# Substitutions in a minibinder against a restriction endonuclease domain-containing protein

The target was a restriction endonuclease domain-containing protein.

Target sequence: MCVRRFEIFADYFQFYVCDETYVTDTAALWSSDSDPMLAVGPDLIAIGTVRNMLVPVEVEILTTAPKPDADAWDQIRDCGLRLASGALIVFGCTDDPDQAERIAVPAGDYAARISHGGLNTLSEDGLDGDDRYRIQLWPGAVGPITVLKPRP

Starting binder sequence: GEERKRVEEYYEAIAEYAEEKGLTEEEVAEAKKELREEVLERLPPELKEMLEKMSEGEARSFLPKLHERFGDSEEFKKYHELFVDVVMYGVRR

Co-folded model of the target and the binder:
């Protein structure tokens, strides 16, 4: 098990977790039919944020599905991610992916759980807040987006 | 980035002015909302119509495309994060 913590500038209210050699076009992922806070391609997950500021991001690489902890989070989604290169990167929309920190992982298919917390803690101007974002990955089938906990 | 600093300084200047004048948190919030509404009103009519119909997901697609087209403009660089803030405010309201 590996836990990595980032401060990511979520420019345009989004950041990405993806395979280092990702080919997904991030601009094409978001649509009127998608989850407003989650857009998923085969080798990239786009996570929507409530602030376009530096936000805390935690990535957990697990060996098995995590225990439920829904009470700690405002919304939770499951999806999947293919990490064919064996390297994972995390970066904001306007960051250079070539400069992103790498996390080495066994190459393969991963199940993912995306958790959003602190979504109702924003200041009146929306620039300050305790919003936080967690991505949990474990080996498993790449499944469709599944709502485990809708935003209250 | 550099754009983020400019927007933060802009909003911090508003907050400092408000504190100097003894404005309540409610009065500061109303002033920021009025600024956002004023910026929205000055947008090209086609863009205003798009934002009225746009979902947050669509906004996350739209904003990077706008950056790609106008990101080298000095006006866009100067007001980039304020514009991004205002677009999402308009979509959410």
């Amino acid at each position: 098990m590996c836990v990595r913590r980032f401060e990511i500038f979520a420019d345009y209210f989004q950041f990405y977790v993806c395979d280092e050699t990702y080919v997904t076009d991030t601009a094409a992922l978001w649509s009127s039919d998608s989850d407003p806070m989650l857009a998923v391609g085969p080798d990239l997950i786009a996570i929507g944020t409530v602030r376009n500021m530096l936000v805390p991001v935690e990535v957990e690489i697990l060996t098995t599905a995590p225990k439920p902890d829904a009470d700690a989070w405002d919304q939770i989604r499951d999806c999947g991610l293919r990490l064919a290169s064996g390297a994972l990167i995390v970066f904001g929309c306007t960051d250079d992916p070539d400069q992103a920190e790498r996390i080495a992982v066994p190459a393969g298919d991963y199940a993912a759980r995306i958790s959003h917390g602190g979504l109702n803690t924003l200041s009146e101007d929306g620039l300050d807040g305790d919003d936080r974002y967690r991505i949990q990955l474990w080996p498993g089938a790449v499944g469709p987006i599944t709502v485990l906990k809708p935003r209250p | 980035g550099e754009e983020r600093k400019r927007v933060e300084e802009y909003y911090e200047a508003i907050a400092e002015y408000a504190e100097e004048k003894g404005l309540t948190e409610e009065e500061v919030a109303e002033a920021k909302k009025e600024l956002r509404e004023e910026v929205l009103e000055r947008l090209p009519p086609e863009l205003k119509e798009m934002l009225e119909k746009m979902s947050e997901g669509e906004a996350r697609s739209f904003l990077p495309k706008l950056h790609e087209r106008f990101g080298d403009s000095e006006e866009f660089k100067k007001y980039h994060e304020l514009f991004v803030d205002v677009v999402m405010y308009g979509v959410r309201r």

All structures and binding effects described here were computational predictions, not measurements.

## E81D

Binding-wise, the E81D mutant was predicted to be essentially unchanged from the starting design, which remained the running best. In binder helix 5, E81 had hydrogen-bonded to target N52 while lying near the like-charged target D11. The shorter aspartate made no lasting contact, so losing the bond may have offset relief from the repulsion.

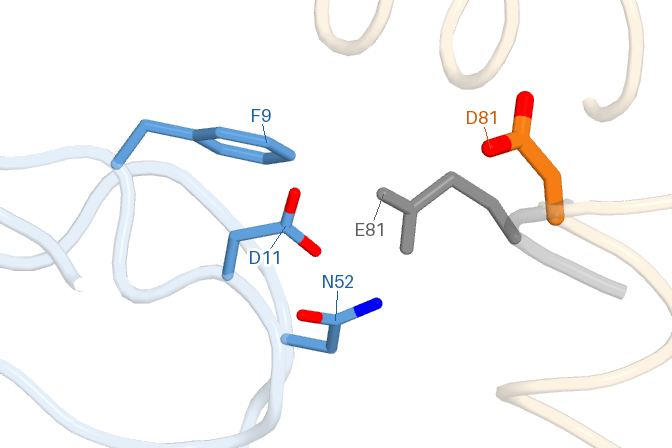
E81D with target F9, D11 and N52, showing the old side chain in gray, the new one in orange and target residues in blue. These views use one predicted model apiece and draw its polar contacts as dashes; the text goes by what most predictions agree on, which may be fewer bonds.

## G57L+R60F+S61L

Against the target, G57L+R60F+S61L was predicted to perform far worse than the running best and was dropped. In helix 4, R60 had hydrogen-bonded to the backbone of target F13, P36 and T49 and rested against F13, Q14, W30 and G48. S61 had bonded to the target A27 backbone, and G57 had grazed target W30, S31 and P36. The mutant had no reliable pose. Bulky nonpolar side chains cannot supply those bonds and may have crowded the site.

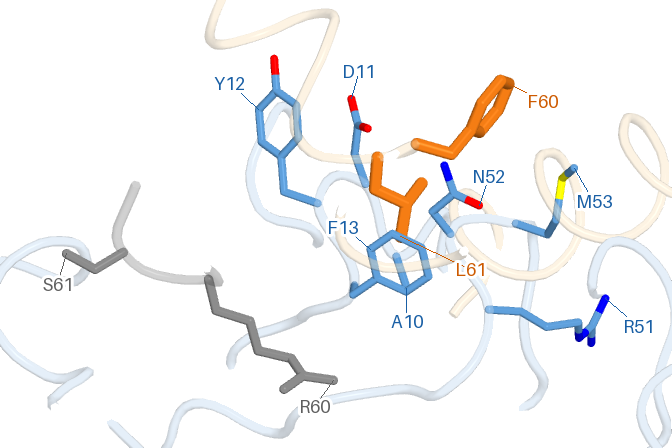
R60F and S61L overlaid on the earlier design's pose, with target residues including D11, Y12, F13 and N52.

## E8K+R60K

Under E8K+R60K, the modelled interaction with the target was largely unaffected, and the running best stood. K60 retained packing against target F13 and W30 and hydrogen bonds to Q14 and the P36 backbone, but lost those to the F13 and T49 backbone. In helix 1, K8 formed a salt bridge with target D128 where E8 had made no lasting contact. The pose shifted, and binder A29 and K32 left target E124 and D125. Lysine apparently replaced arginine in part, perhaps helped by the new bridge.

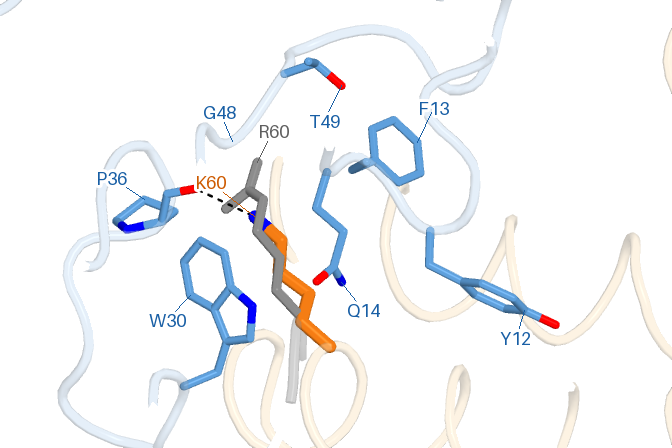
R60K with target residues including F13, Q14, W30, P36 and T49.

## A29M

The computed binding of A29M was about the same, and the substitution was not kept. In helix 2, alanine had rested against target E124, whereas methionine lay against D125. Binder S61 also gained contact with target W30. A longer nonpolar side chain probably had little to gain on this acidic loop.

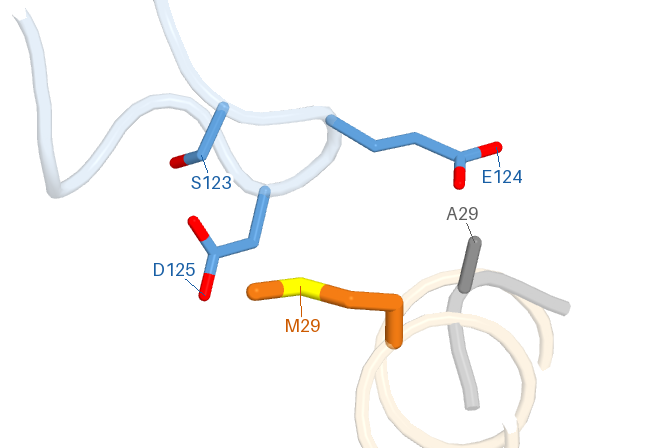
A29M with target S123, E124 and D125.

## D85L+R92Y

D85L+R92Y was predicted to perform worse than the running best and was set aside. Both helix 5 residues had been peripheral, D85 brushing target D125 and L127, and R92 brushing target F13, T49 and V50. No dependable pose emerged for the mutant, and such light contacts did not explain the decline.

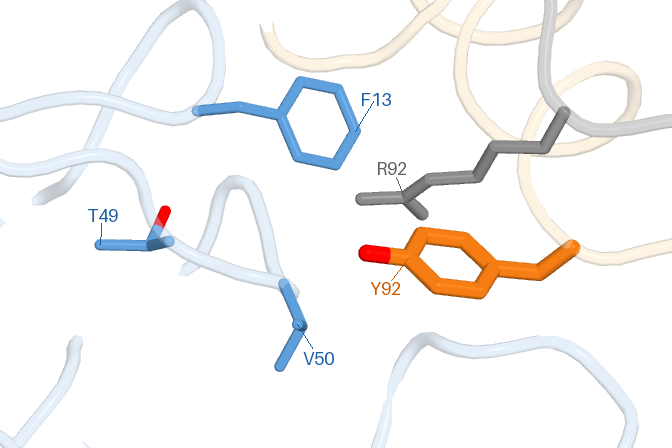
R92Y overlaid on the earlier design's pose, with target F13, T49 and V50.

## D85E

With D85E, the predicted interaction was little affected, and the starting design was retained. Glutamate skimmed target F13, N52 and L127, where aspartate had skimmed D125 and L127. Binder E81 no longer lay close to target D11. Neither acid engaged the target firmly, which may explain why length mattered little.

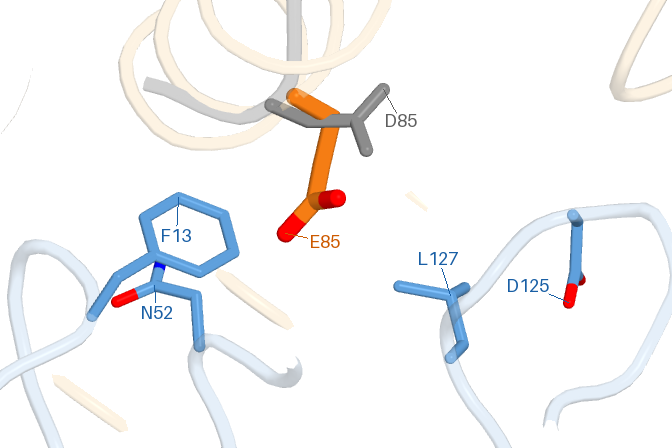
D85E with target F13, N52, D125 and L127.

## E30K+H80R

Binding-wise, E30K+H80R was predicted to be greatly improved, and it became the running best. In helix 5, R80 preserved the histidine's hydrogen bond and packing with target Y12 and added a salt bridge to target D11. Binder E81 lost both its proximity to D11 and its bond to N52. Position 30 in helix 2 made no lasting contact as either residue, although lysine may have suited the acidic target at a distance. Better charge matching was a plausible cause, but neither substitution was isolated.

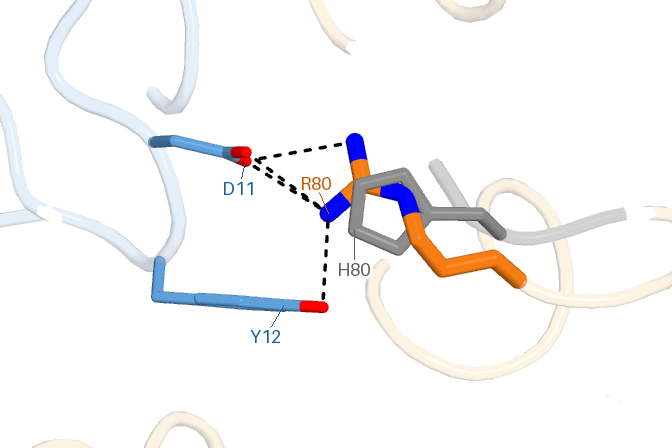
H80R with target D11 and Y12.

## R60I+P64L+K65I

Against the target, R60I+P64L+K65I was predicted to fare much worse than the running best and was discarded. In helix 4, P64 had sat against target Y12 and C93, and K65 against target A27. The mutant could not be placed with confidence. Isoleucine cannot reproduce the hydrogen bonds from R60 to the target backbone, a likely contributor, though the other substitutions may have added to the loss.

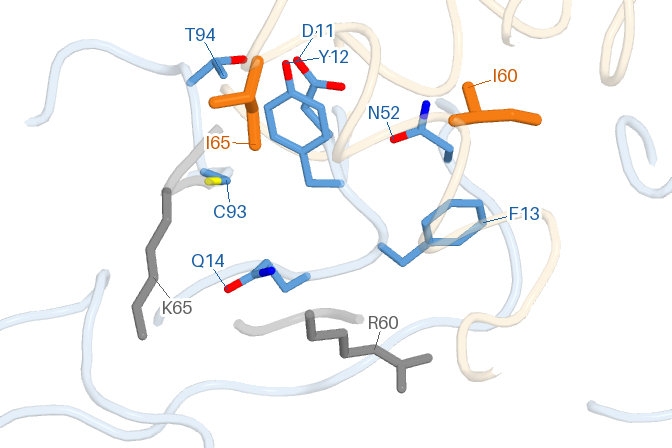
R60I and K65I overlaid on the earlier design's pose, with target residues including Y12, F13, Q14 and C93.

## K32Y+R80V

Under K32Y+R80V, the modelled interaction was strongly disfavoured, and the running best was unchanged. V80 lost the arginine's salt bridge to target D11 and its hydrogen bond and packing with Y12. In helix 2, both K32 and Y32 only grazed target D125. Binder R6 picked up a bridge to D11, but binder E81 again lay near that acid. The contacts pointed to position 80, where valine is short and cannot hydrogen-bond through its side chain, without excluding a cost from Y32.

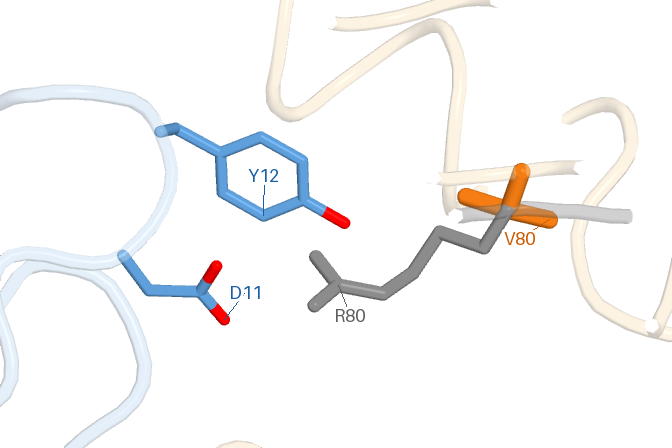
R80V with target D11 and Y12.

## H67M+F76W

Predicted binding was impaired in H67M+F76W, which was not carried forward. In helix 4, H67 had hydrogen-bonded to target Y12 and packed against Y12 and T94, whereas methionine kept only the Y12 packing. F76 in helix 5 had lightly touched Y12, and tryptophan made no lasting contact. Binder P64 also left target C93. The result suggested that Y12 needed polar partners as well as nonpolar cover, though the substitutions were not separated.

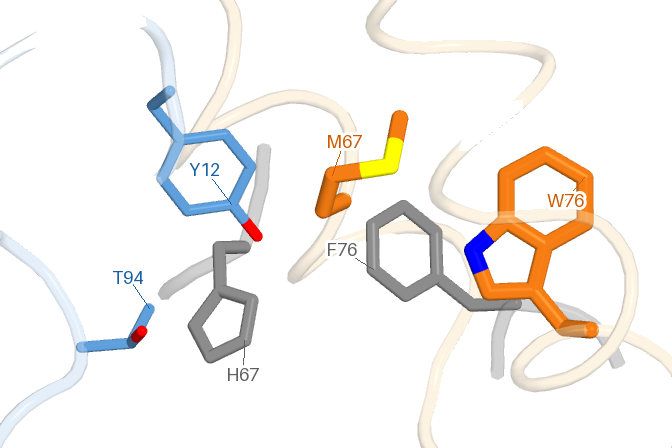
H67M and F76W with target Y12 and T94.

## E81Q

E81Q was predicted to outperform the running best and replaced it, joining E30K+H80R. E81 had made no lasting contact in this background, and glutamine only brushed target N52. Binder Y11 gained packing against target M53. Removing a negative charge from the neighbourhood of target D11 may have helped, consistent with the lack of gain from E81D, which kept the charge.

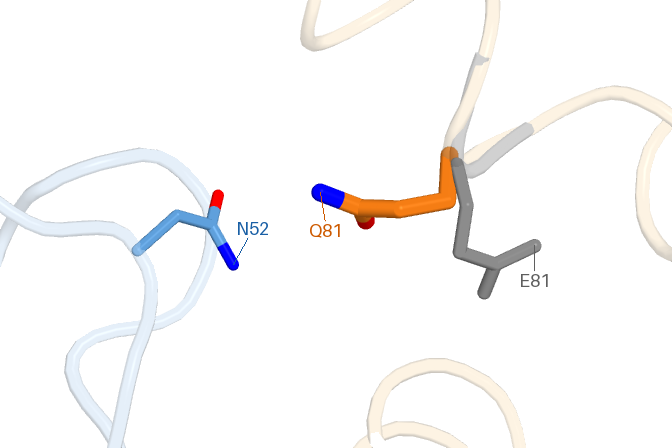
E81Q with target N52.

## E3Q+P64L+M88L

Under E3Q+P64L+M88L, interaction with the target was predicted to be disfavoured, and the mutant was dropped. Q3 in helix 1 kept contact with target T94, and L88 in helix 5 with target F13. L64 retained target C93 but exchanged Y12 for Q14, T26 and A27. Binder R60 lost its backbone bond to target Q14 and its packing on G48, while binder E68 approached the like-charged target D25. The larger leucine at 64 may have displaced helix 4 despite its broader contact.

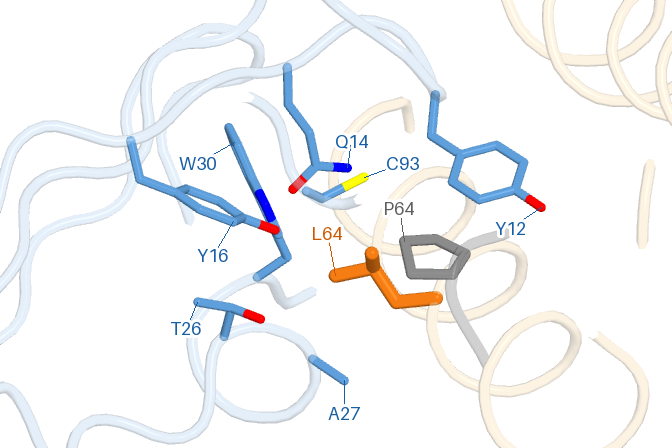
P64L with target residues including Y12, Q14, T26, A27 and C93.

## E3I+R4W

Computed binding was severely impaired in E3I+R4W, and neither substitution was kept. E3 had rested against target T94, and R4 against target F9 and L54. Neither replacement held a target contact. Binder V7 also lost target F9, and binder Y11 lost target M53 and L127. Helix 1 therefore appeared to have disengaged, and added hydrophobicity did not substitute for the fit of the flexible original side chains.

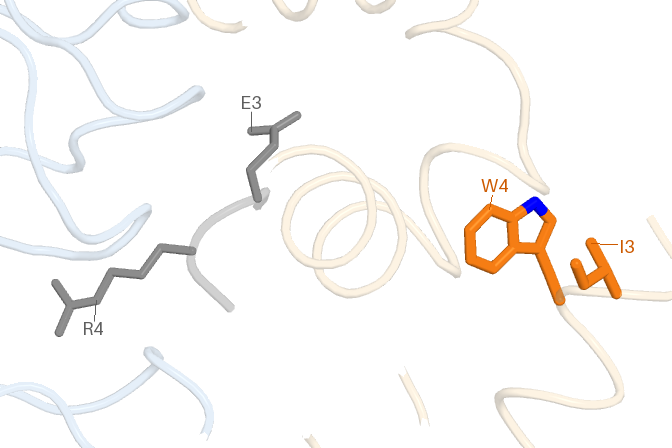
E3I and R4W with the old binder overlaid on the new pose and no target residue near enough to be drawn.

## E3Q+K32V+R80E

Against the target, E3Q+K32V+R80E was predicted to perform better than the running best, and all three substitutions were carried forward. Q3 stayed against target T94. V32 kept packing against target D125 but lost the salt bridge that lysine had made in this background. E80 retained the hydrogen bond to target Y12 while giving up packing there and the bridge to D11. Binder R6 in helix 1 now bridged to D11, and both bonded to and packed against Y12. This handover may have compensated, although no substitution could be credited individually. A positive charge at 80 was evidently not required.

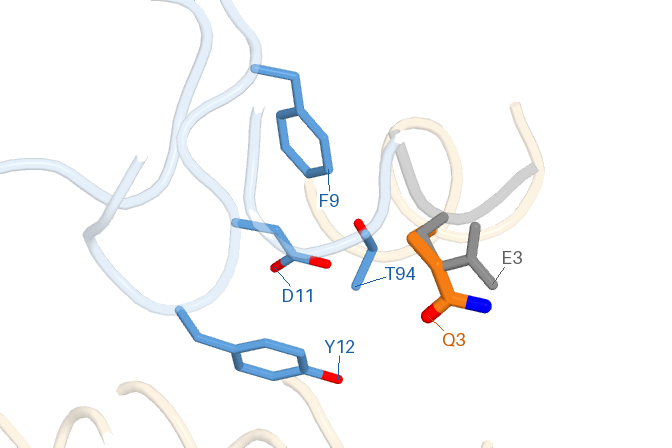
E3Q with target F9, D11, Y12 and T94.

## R6Q+A29V+R60Q

With R6Q+A29V+R60Q, the modelled interaction was heavily disfavoured, and the running best stood. No trustworthy pose was obtained. R6 had engaged target D11 and Y12, A29 had lain against target D125, and R60 had bonded to the target backbone beside W30. Glutamine is shorter than arginine and uncharged, so it probably served poorly at 6, at 60 or at both. The effect of V29 was unresolved.

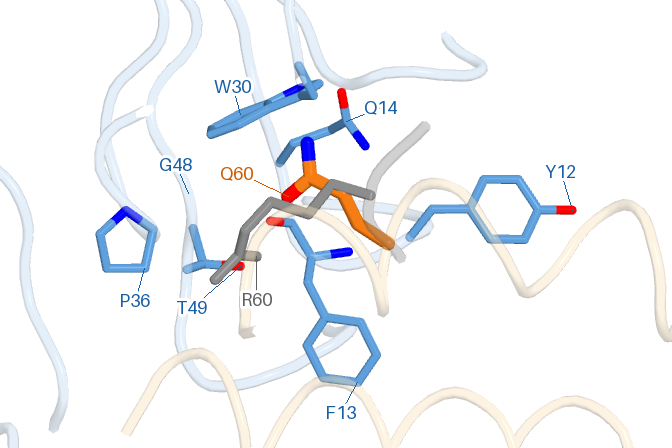
R60Q overlaid on the earlier design's pose, with target residues including F13, W30, P36 and T49.

## R4Q+A29Q+S55Q

Binding-wise, R4Q+A29Q+S55Q was predicted to be impaired and was not adopted. Q29 added packing and a backbone-directed hydrogen bond at target E124, and Q55, in a binder loop, settled against target S32, which serine had only grazed. However, Q4 lost the arginine's packing against target F9 and L54. Binder R6 lost its hold on target Y12, while binder Q3 formed bonds to target T94 and D95. Rearrangement of helix 1 may have outweighed the new contacts.

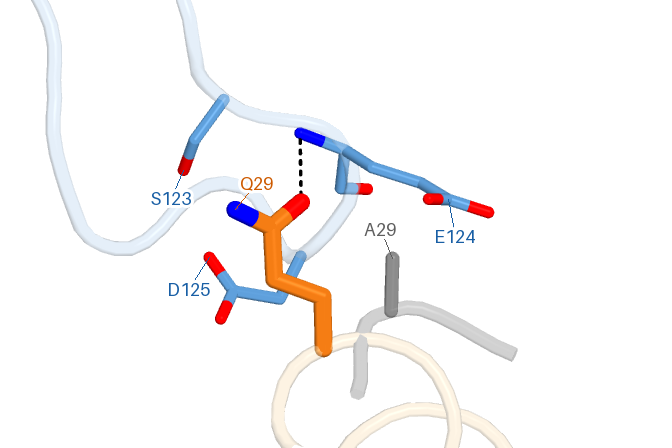
A29Q with target S123, E124 and D125.

## The best design and what the target favoured

The best design carried E3Q+E30K+K32V+H80E+E81Q relative to the start. It was predicted to bind far better than the starting design, with a confidently modelled interface.

Final binder sequence: GEQRKRVEEYYEAIAEYAEEKGLTEEEVAKAVKELREEVLERLPPELKEMLEKMSEGEARSFLPKLHERFGDSEEFKKYEQLFVDVVMYGVRR

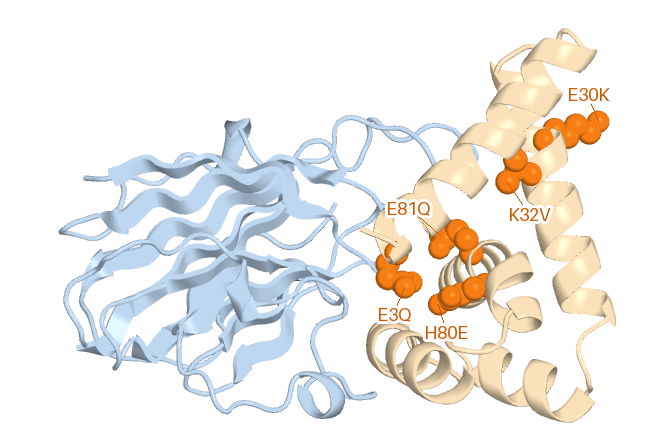
The whole final complex, with the target in pale blue, the binder in pale orange and side chains that differ from the start as orange spheres.

The predictions favoured a long, positively charged side chain at binder position 60, lying against target W30 and donating hydrogen bonds to the target backbone. Arginine bonded to F13, P36 and T49, and lysine was tolerated alongside E8K. Every mutant with an uncharged residue there fared far worse, though each carried other substitutions.

Around target Y12, they favoured hydrogen-bonding side chains at binder 67 and 80, with packing from binder L63, P64 and V84. Histidine, arginine and glutamate all made the bond from 80, whereas valine could not. Target D11 was best matched by an arginine, from binder 80 or 6, and by neutral glutamine at 81.

Binder R4 and V7 covered target F9, Y11 met target M53 and L127, and M88 and R92 rested on target F13. Binder K33 and R36 supplied polar contacts to target E124 and D125. The predictions argued against replacing R4, putting leucine at 64, or exchanging hydrogen-bonding residues for nonpolar ones, although this evidence came from combined substitutions.